Antibody recognition of a phage head closure protein

The target was a phage head closure protein from Bacillota, possibly a single domain of it. Its site comprised a short helix, neighboring strands and adjoining loops, and the binder was an antibody Fv. The structures were modeled rather than measured, so every effect on binding is a prediction.

Target sequence: MFNKIIQLISIIYSKDSIGQQIKDYSYRKVYAKQKSIPQSEFFSAGQTDIKPSTVFIIRTGEYKGETMLLYNGVKYSIYRVYNTKNEMTEIYCEVRKGDK

Starting Fv: VH: QVQLTESGPGLVAPSQSLSITCTVSGFSLTDYEVHWVRQPPGKGLEWLVVILYDGDTSYNSALKSRLSISKDNSKSQVFLKMNSLQTDDTAMYYCARNYLMDYWGQGTTLTVSS VL: DIELTQSPATLSVTPGDSVSLSCRASQSVAVIIHWYQQKSHESPRLLIKYASQRMSGIPSRFSGSGSGTDFTLSINSVETEDFGMYFCQQNFIEPATFGGGTKLEIK

The predicted pose of the binder on its target:
């Protein structure tokens, strides 16, 4: 069951009153399942300082190319997007360093 | 100690089928995914297919109708089959380990010619 | 599918020159760009993972930078063993795709 809520994060660029570019974030709620990351994916990522990662499964149409997400107050970087056969998309995440 | 070795038929006539085997050592197919990538002579790299640690697969959509991939974990072998070969399928065929493709085989040449 | 556009197609240089190779993605791939070297008659070799992380055994004259859509591989003081093809690859969003390559050749 899709009983978790995540927020997919998009970057929005705009300009301030003097024409300088500023960066804002847009958050979009989607329902998700959460699953444990397999040991082989840890090796596959080739990570030297990866914290334990998580995988979220969402409906394929919900993913719009986002590179980050928020879950339970924690920002994650998305490092792999894999489409499963059942119109579902697996989103592989690691906790972001230096960002809240 | 990680090694991948491709073996295949070399020369095949048009309309025939290709079967290539990737034999691996130094790692388990239950821990790592394997990709197939091809390279036509003098040209760039084209990703074909992946088989994941759990046997799930994903195909290049342009070739999906002609490709199949399978593996035998106990024999450390990955199998690629391609049907309805055409002359533009002539290429070097590589298997590569891992999401990062950090180890590649030496490749096997396929020539499709009448 | 995410297209990767590499430029220039060919770089003709003398050993000792420094060069930069460009890879541009059709949409953001965050930092999920990897660089491969392929010498004549050899398999590709992974040089740099995640835009900037050199693989073990890769000389420090190779460096990578970029994020989002624009990425650069730099070679400081090209050596004779560096001539060959260079490909960028993304595997952020399936299917994995490769750039068309940049040929680094002796002038």
């Amino acid at each position: 069951m899709f009983n978790k809520i995540i927020q997919l994060i998009s970057i929005i660029y705009s300009k301030d009153s003097i024409g300088q570019q500023i960066k804002d974030y847009s958050y979009r709620k989607v329902y998700a399942k959460q699953k444990s990351i397999p040991q082989s994916e840890f090796f596959s990522a080739g990570q030297t300082d990866i914290k334990p990662s998580t995988v979220f499964i969402i409906r394929t149409g919900e993913y719009k190319g986002e590179t980050m997400l928020l879950y339970n107050g924690v920002k994650y970087s998305i490092y792999r997007v894999y489409n499963t056969k059942n119109e579902m998309t697996e989103i592989y995440c690691e906790v972001r360093k230096g960002d809240k | 100690q990680v090694q991948l070795t491709e073996s295949g038929p070399g020369l095949v006539a048009p309309s025939q089928s290709l079967s290539i085997t990737c034999t691996v050592s130094g790692f388990s197919l239950t821990d790592y995914e394997v990709h197939w990538v091809r390279q036509p002579p003098g040209k760039g790299l084209e990703w074909l297919v992946v088989i994941l640690y759990d046997g799930d697969t994903s195909y290049n959509s342009a070739l999906k109708s002609r490709l199949s991939i399978s593996k035998d974990n106990s024999k450390s072998q990955v199998f690629l089959k391609m049907n309805s070969l055409q002359t533009d399928d002539t290429a070097m065929y590589y298997c590569a380990r891992n999401y990062l493709m950090d180890y590649w085989g030496q490749g096997t040449t396929l020539t499709v010619s009448s | 599918d995410i297209e990767l556009t590499q430029s220039p197609a060919t770089l003709s240089v003398t050993p000792g020159d420094s060069v930069s190779l460009s890879c541009r993605a059709s949409q953001s791939v965050a930092v999920i760009i990897h660089w491969y070297q392929q010498k004549s008659h050899e398999s590709p070799r992974l040089l740099i993972k995640y835009a900037s992380q050199r693989m073990s055994g890769i000389p420090s004259r190779f460096s990578g930078s970029g994020s989002g859509t624009d990425f650069t591989l730099s070679i400081n003081s090209v050596e004779t063993e560096d001539f060959g093809m260079y490909f960028c690859q993304q595997n952020f969003i399936e299917p994995a795709t490769f750039g068309g390559g940049t040929k680094l050749e002796i002038k």

Heavy and light chain residues carry the prefixes H: and L:, and target residues have none. Numbering runs sequentially along each chain. Each mutant was made from and compared with the baseline, the best design up to that point.

The first mutant combined H:Asn98Arg and L:Asn91Ile. H:Asn98 had hydrogen-bonded to Ser44, while L:Asn91 only grazed Tyr79. The pair was expected to be a weaker binder and was dropped. The arginine bonded to the Glu41 backbone and the isoleucine brushed Arg80, but the Fv shifted, and H:Tyr99 lost its bond to the Tyr79 backbone. The bulkier side chains may have displaced the loops, though their effects could not be separated.

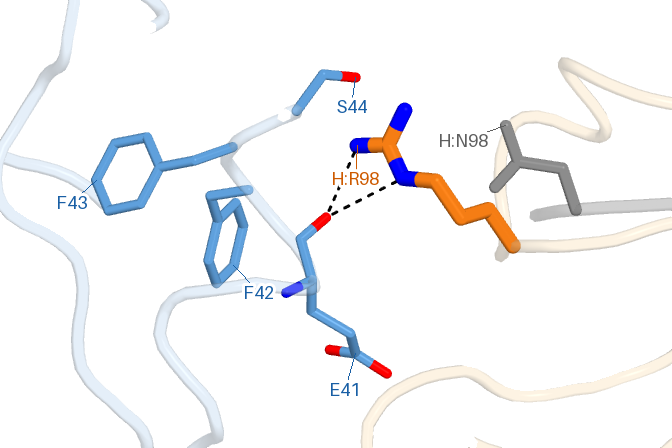
H:Asn98Arg near Glu41, Phe43 and Ser44, with the old side chain gray, the new one orange and target residues blue. Dashes in these pictures mark polar contacts in a single prediction; a bond that most other predictions lack is treated as absent in the text.

H:Leu100Asn altered a CDR-H3 residue that scarcely reached Ser44. A much weaker binder was expected, and the leucine stayed. No reliable binding arrangement emerged. So slight a contact did not explain the loss; perhaps the leucine supported the loop itself.

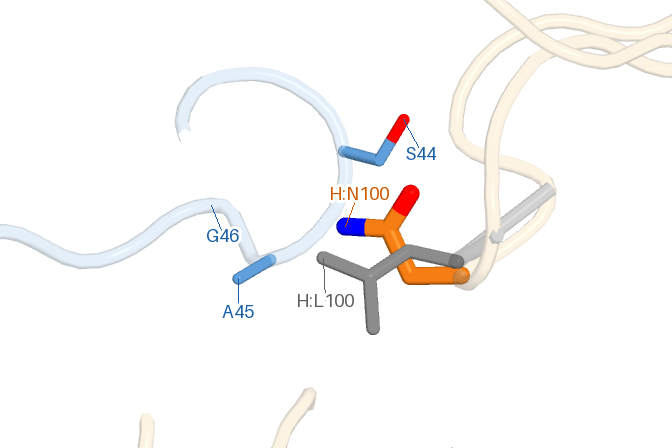
H:Leu100Asn, overlaid on the baseline's pose, near Ser44, Ala45 and Gly46.

L:Phe92Asn replaced a CDR-L3 ring that lay against Thr67, Ile78 and Tyr79, at a position whose backbone hydrogen-bonded to that of Val81. This mutant was expected to bind far more weakly and was discarded. It could not be placed with confidence, plausibly because a small polar amide covered this largely nonpolar patch poorly.

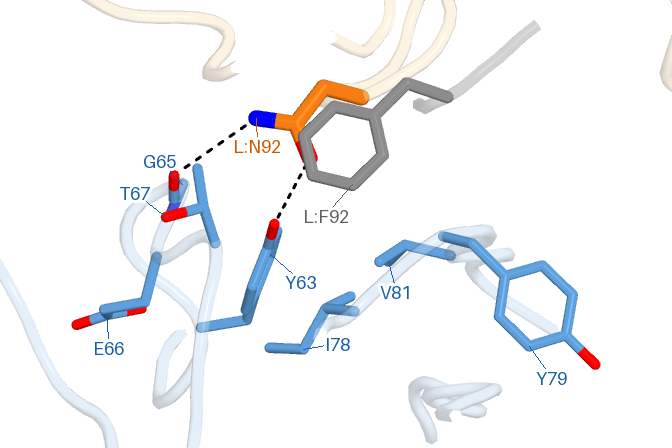
L:Phe92Asn near Thr67, Ile78, Tyr79 and Val81.

L:Phe92Leu exchanged the same ring, with its contacts to Thr67, Ile78 and Tyr79, for an aliphatic group. The expectation was a weaker binder, so phenylalanine remained. The placement was again uncertain, but the penalty was smaller than with asparagine, suggesting that nonpolar character supplied part of what the patch needed.

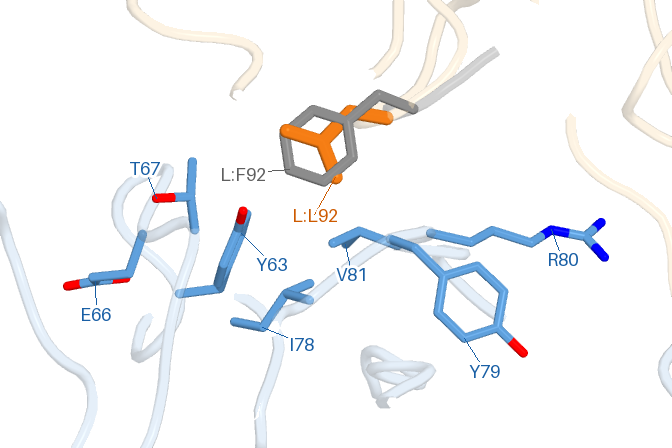
L:Phe92Leu near Thr67, Ile78, Tyr79 and Val81.

In CDR-H2, H:Asp56Trp put a large aromatic group where aspartate had hydrogen-bonded to Tyr82. It was expected to be a weaker binder and was not kept. No dependable model of the complex resulted. The indole may have been too large for this polar location.

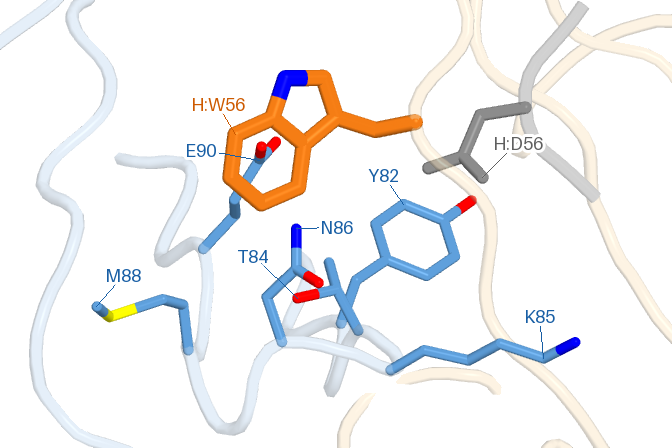
H:Asp56Trp near Tyr82, Thr84 and Glu90.

H:Tyr99His and L:Glu94Ser were made together. The tyrosine had rested on Ser44 and Arg80 and bonded to the Tyr79 backbone; the glutamate had lain against Tyr82 and paired its backbone with Val81. Expected to be a stronger binder, this mutant became the baseline. The histidine packed against Ala45, Tyr79 and Arg80, hydrogen-bonding to Arg80 and the Ala45 backbone. The serine preserved the glutamate's contacts, and H:Glu33 gained a bond to Tyr82. A compact polar ring may have fitted better beside Arg80, but neither change was tested alone.

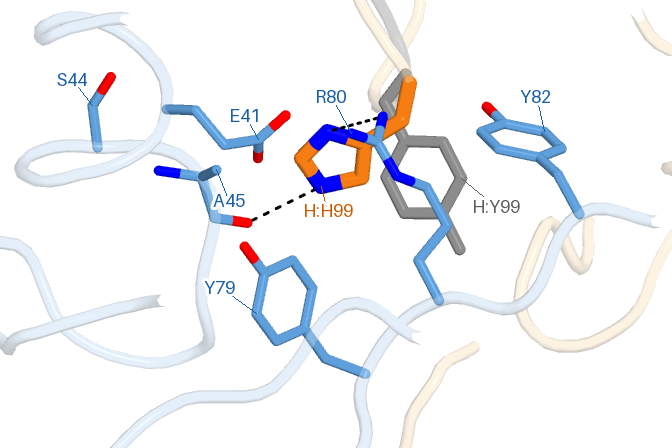
H:Tyr99His near Ser44, Ala45, Tyr79 and Arg80.

H:Glu33Tyr removed a CDR-H1 carboxylate that formed a salt bridge with Arg80 and both packed against and bonded to Tyr82, although it lay near the like-charged Glu41. The result was expected to be a far weaker binder, and glutamate was retained. The complex had no well-defined arrangement. Lost polar contacts and added bulk probably outweighed any relief of repulsion.

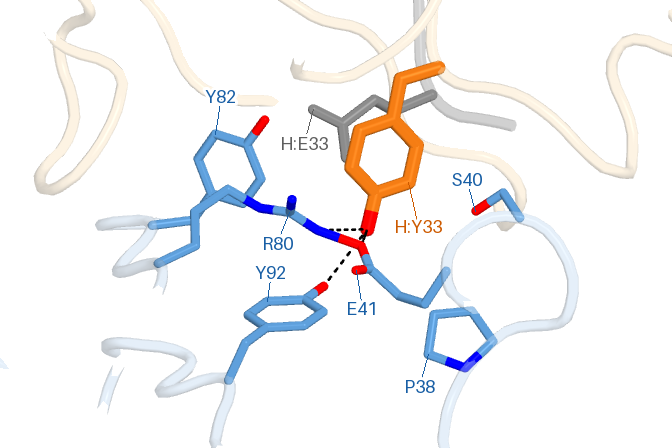
H:Glu33Tyr near Glu41, Arg80 and Tyr82.

L:Ala30Leu enlarged a CDR-L1 side chain that made only glancing contact with Thr67. A stronger binder was expected, and the change was carried forward. The leucine lightly touched Thr67 and Ile78. Elsewhere, L:Tyr50 met Thr48, L:Ile93 packed against Val81 and H:Asn98 bonded to Ser44, while H:Glu33 lost its salt bridge. Extra nonpolar surface may have helped, but the local contacts were too faint to explain the gain fully.

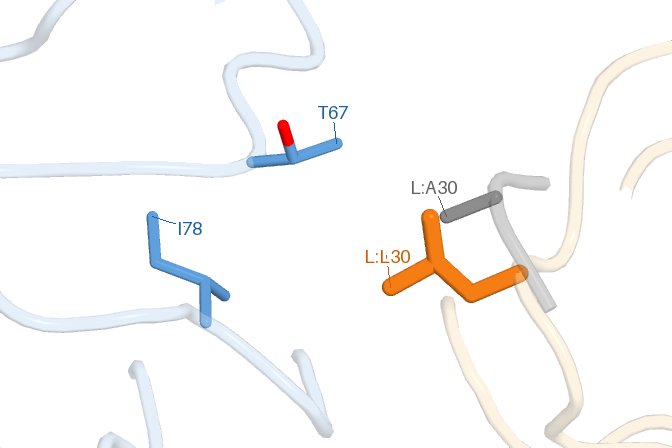
L:Ala30Leu near Thr67 and Ile78.

The next mutant joined L:Phe92Asp with L:Ile93Met. The phenylalanine had covered Ile78 and Tyr79, and both residues had engaged Val81. It was expected to be a much weaker binder, leaving the baseline unchanged. No trustworthy arrangement was found. A charge on the nonpolar patch was a likely cause, although the methionine's share was unknown.

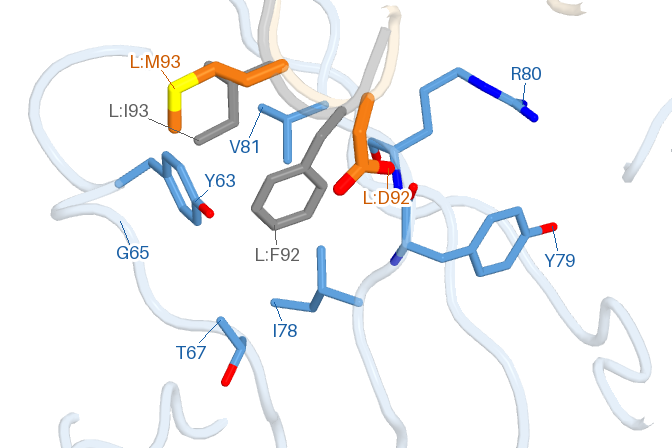
L:Phe92Asp and L:Ile93Met, overlaid on the baseline's pose, near Ile78, Tyr79 and Val81.

H:Asp56Asn neutralized a side chain that by then rested on Thr84, close to the negative charge of Glu90. This mutant was expected to be a stronger binder and took over as the baseline. Asparagine kept the packing and hydrogen-bonded to both Thr84 and Glu90, though L:Tyr50 left Thr48. The amide apparently replaced repulsion with a hydrogen bond donor of almost the same size.

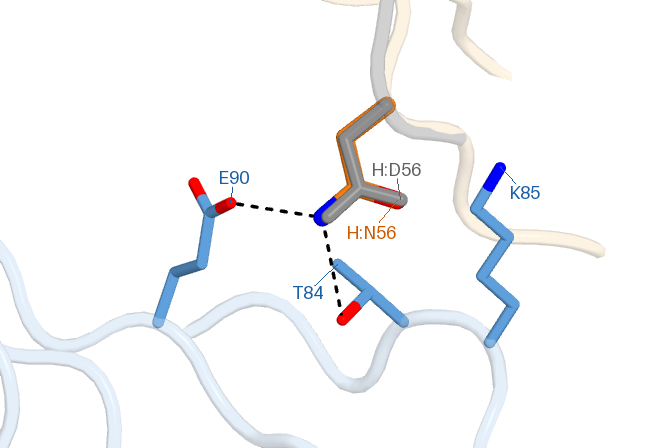
H:Asp56Asn near Thr84, Lys85 and Glu90.

H:Leu52Thr and L:Phe92Val shortened two side chains, the first packed against Tyr82 and the second against Ile78 and Tyr79. Together they were expected to give a far weaker binder, and both were rejected. The Fv could not be positioned reliably. Either shorter residue might have left a gap.

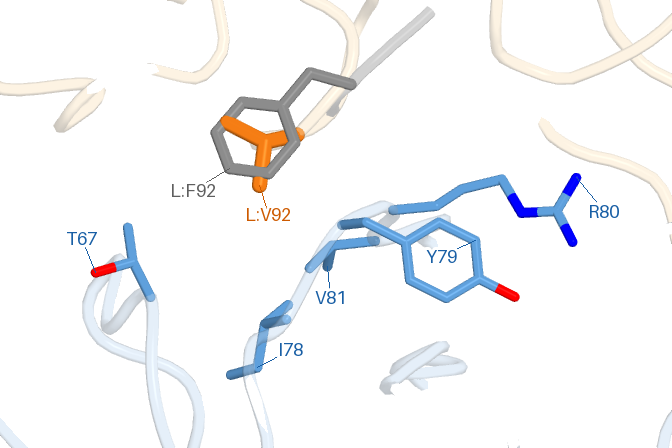
L:Phe92Val near Ile78, Tyr79 and Val81.

H:Thr57Leu changed a residue that skimmed Asn83, Thr84 and Lys85. Binding was expected to be about the same, so threonine stayed. Leucine skimmed the same residues, suggesting that this side chain contributed little.

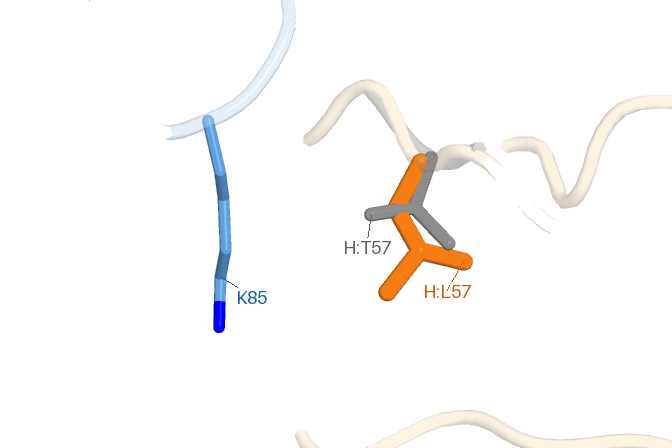
H:Thr57Leu near Lys85.

L:Phe92Leu was then repeated on the current baseline, where the ring covered Ile78 and Tyr79. Once more a weaker binder was expected, and the change was set aside. Leucine kept those contacts and the backbone bond to Val81, and H:Glu33 regained its salt bridge. However, L:Ile93 left Val81, and the bonds from H:Tyr53 to Lys35 and H:Asn56 to Thr84 disappeared. The broad, flat ring probably seated the Fv better.

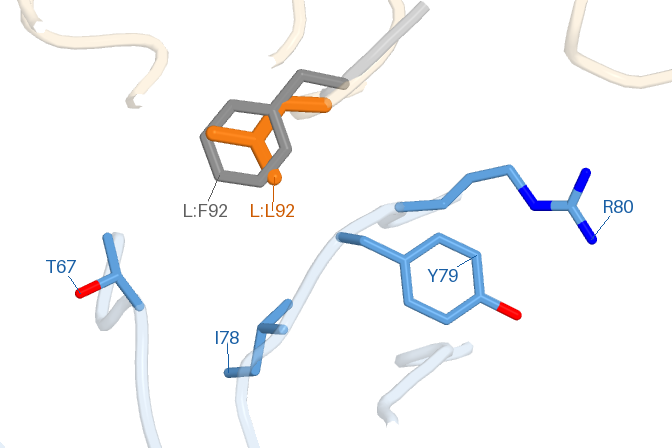
L:Phe92Leu near Thr67, Ile78 and Tyr79.

H:Asp31Asn was paired with H:Asn56Tyr. The aspartate had touched Gln39 and made a backbone hydrogen bond with Ser40; the asparagine had bonded to Thr84 and Glu90. The mutant was expected to be a much weaker binder and was not adopted. H:Asn31 kept the Ser40 bond but left Gln39, while H:Tyr56 packed against Thr84 and Glu90 without bonding to either. As with tryptophan, a large ring seemed ill suited here, although H:Asp31Asn may have contributed.

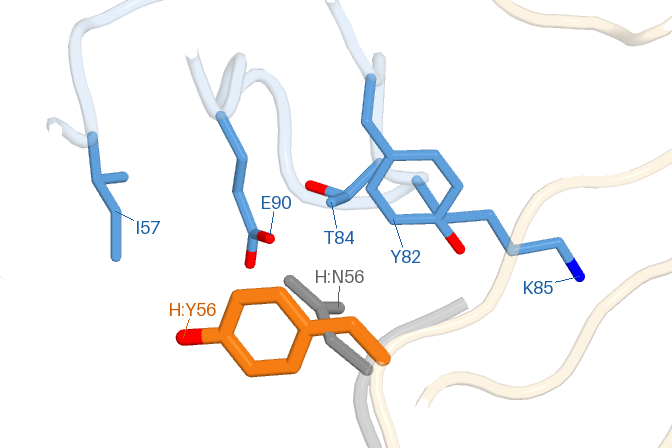
H:Asn56Tyr near Tyr82, Thr84 and Glu90.

H:Leu52Tyr introduced a ring where leucine had packed against Tyr82. A far weaker binder was expected, so leucine was kept. No convincing complex formed in the model. With the earlier threonine pair, this suggested a space matched to a medium-sized nonpolar residue.

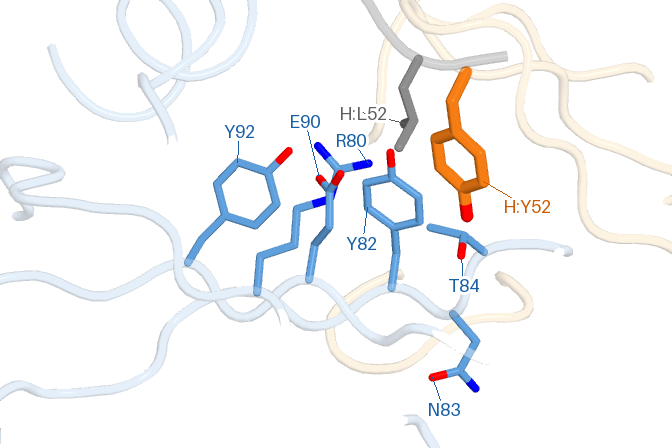
H:Leu52Tyr near Arg80, Tyr82 and Glu90.

The best design carried H:Asp56Asn, H:Tyr99His, L:Ala30Leu and L:Glu94Ser. Its interface was modeled with confidence, and it was expected to be a much stronger binder than the starting Fv.

Final Fv: VH: QVQLTESGPGLVAPSQSLSITCTVSGFSLTDYEVHWVRQPPGKGLEWLVVILYDGNTSYNSALKSRLSISKDNSKSQVFLKMNSLQTDDTAMYYCARNHLMDYWGQGTTLTVSS VL: DIELTQSPATLSVTPGDSVSLSCRASQSVLVIIHWYQQKSHESPRLLIKYASQRMSGIPSRFSGSGSGTDFTLSINSVETEDFGMYFCQQNFISPATFGGGTKLEIK

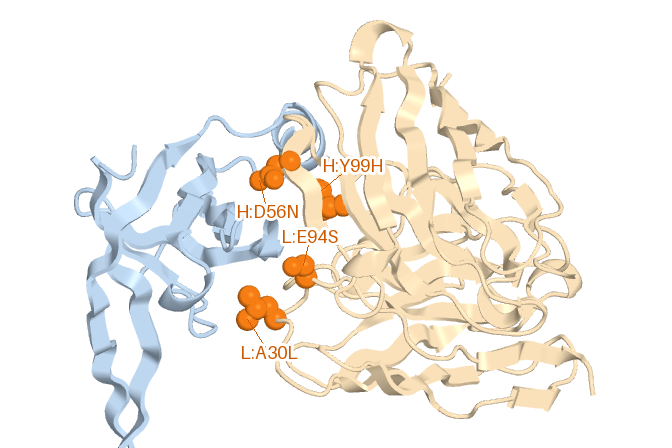
The whole final complex, with the target pale blue, the binder pale orange and the changed side chains as orange spheres.

The predictions favored a binder centered on the strand from Ile78 to Thr84. Ile78 and Tyr79 preferred an aromatic partner at L:92, with leucine at L:30 beside Thr67, while the backbones of L:92 and L:94 paired with Val81. Tyr82 suited leucine at H:52 and glutamate at H:33, whose salt bridge to Arg80 was absent from the best design. Thr84 and Glu90 favored a small, neutral amide at H:56. Histidine at H:99, bonded to Arg80, and serine at L:94 were supported only as a pair. The models disfavored polar or smaller residues at L:92, large rings at H:33, H:52 and H:56, negative charge at H:56, and asparagine in place of H:Leu100.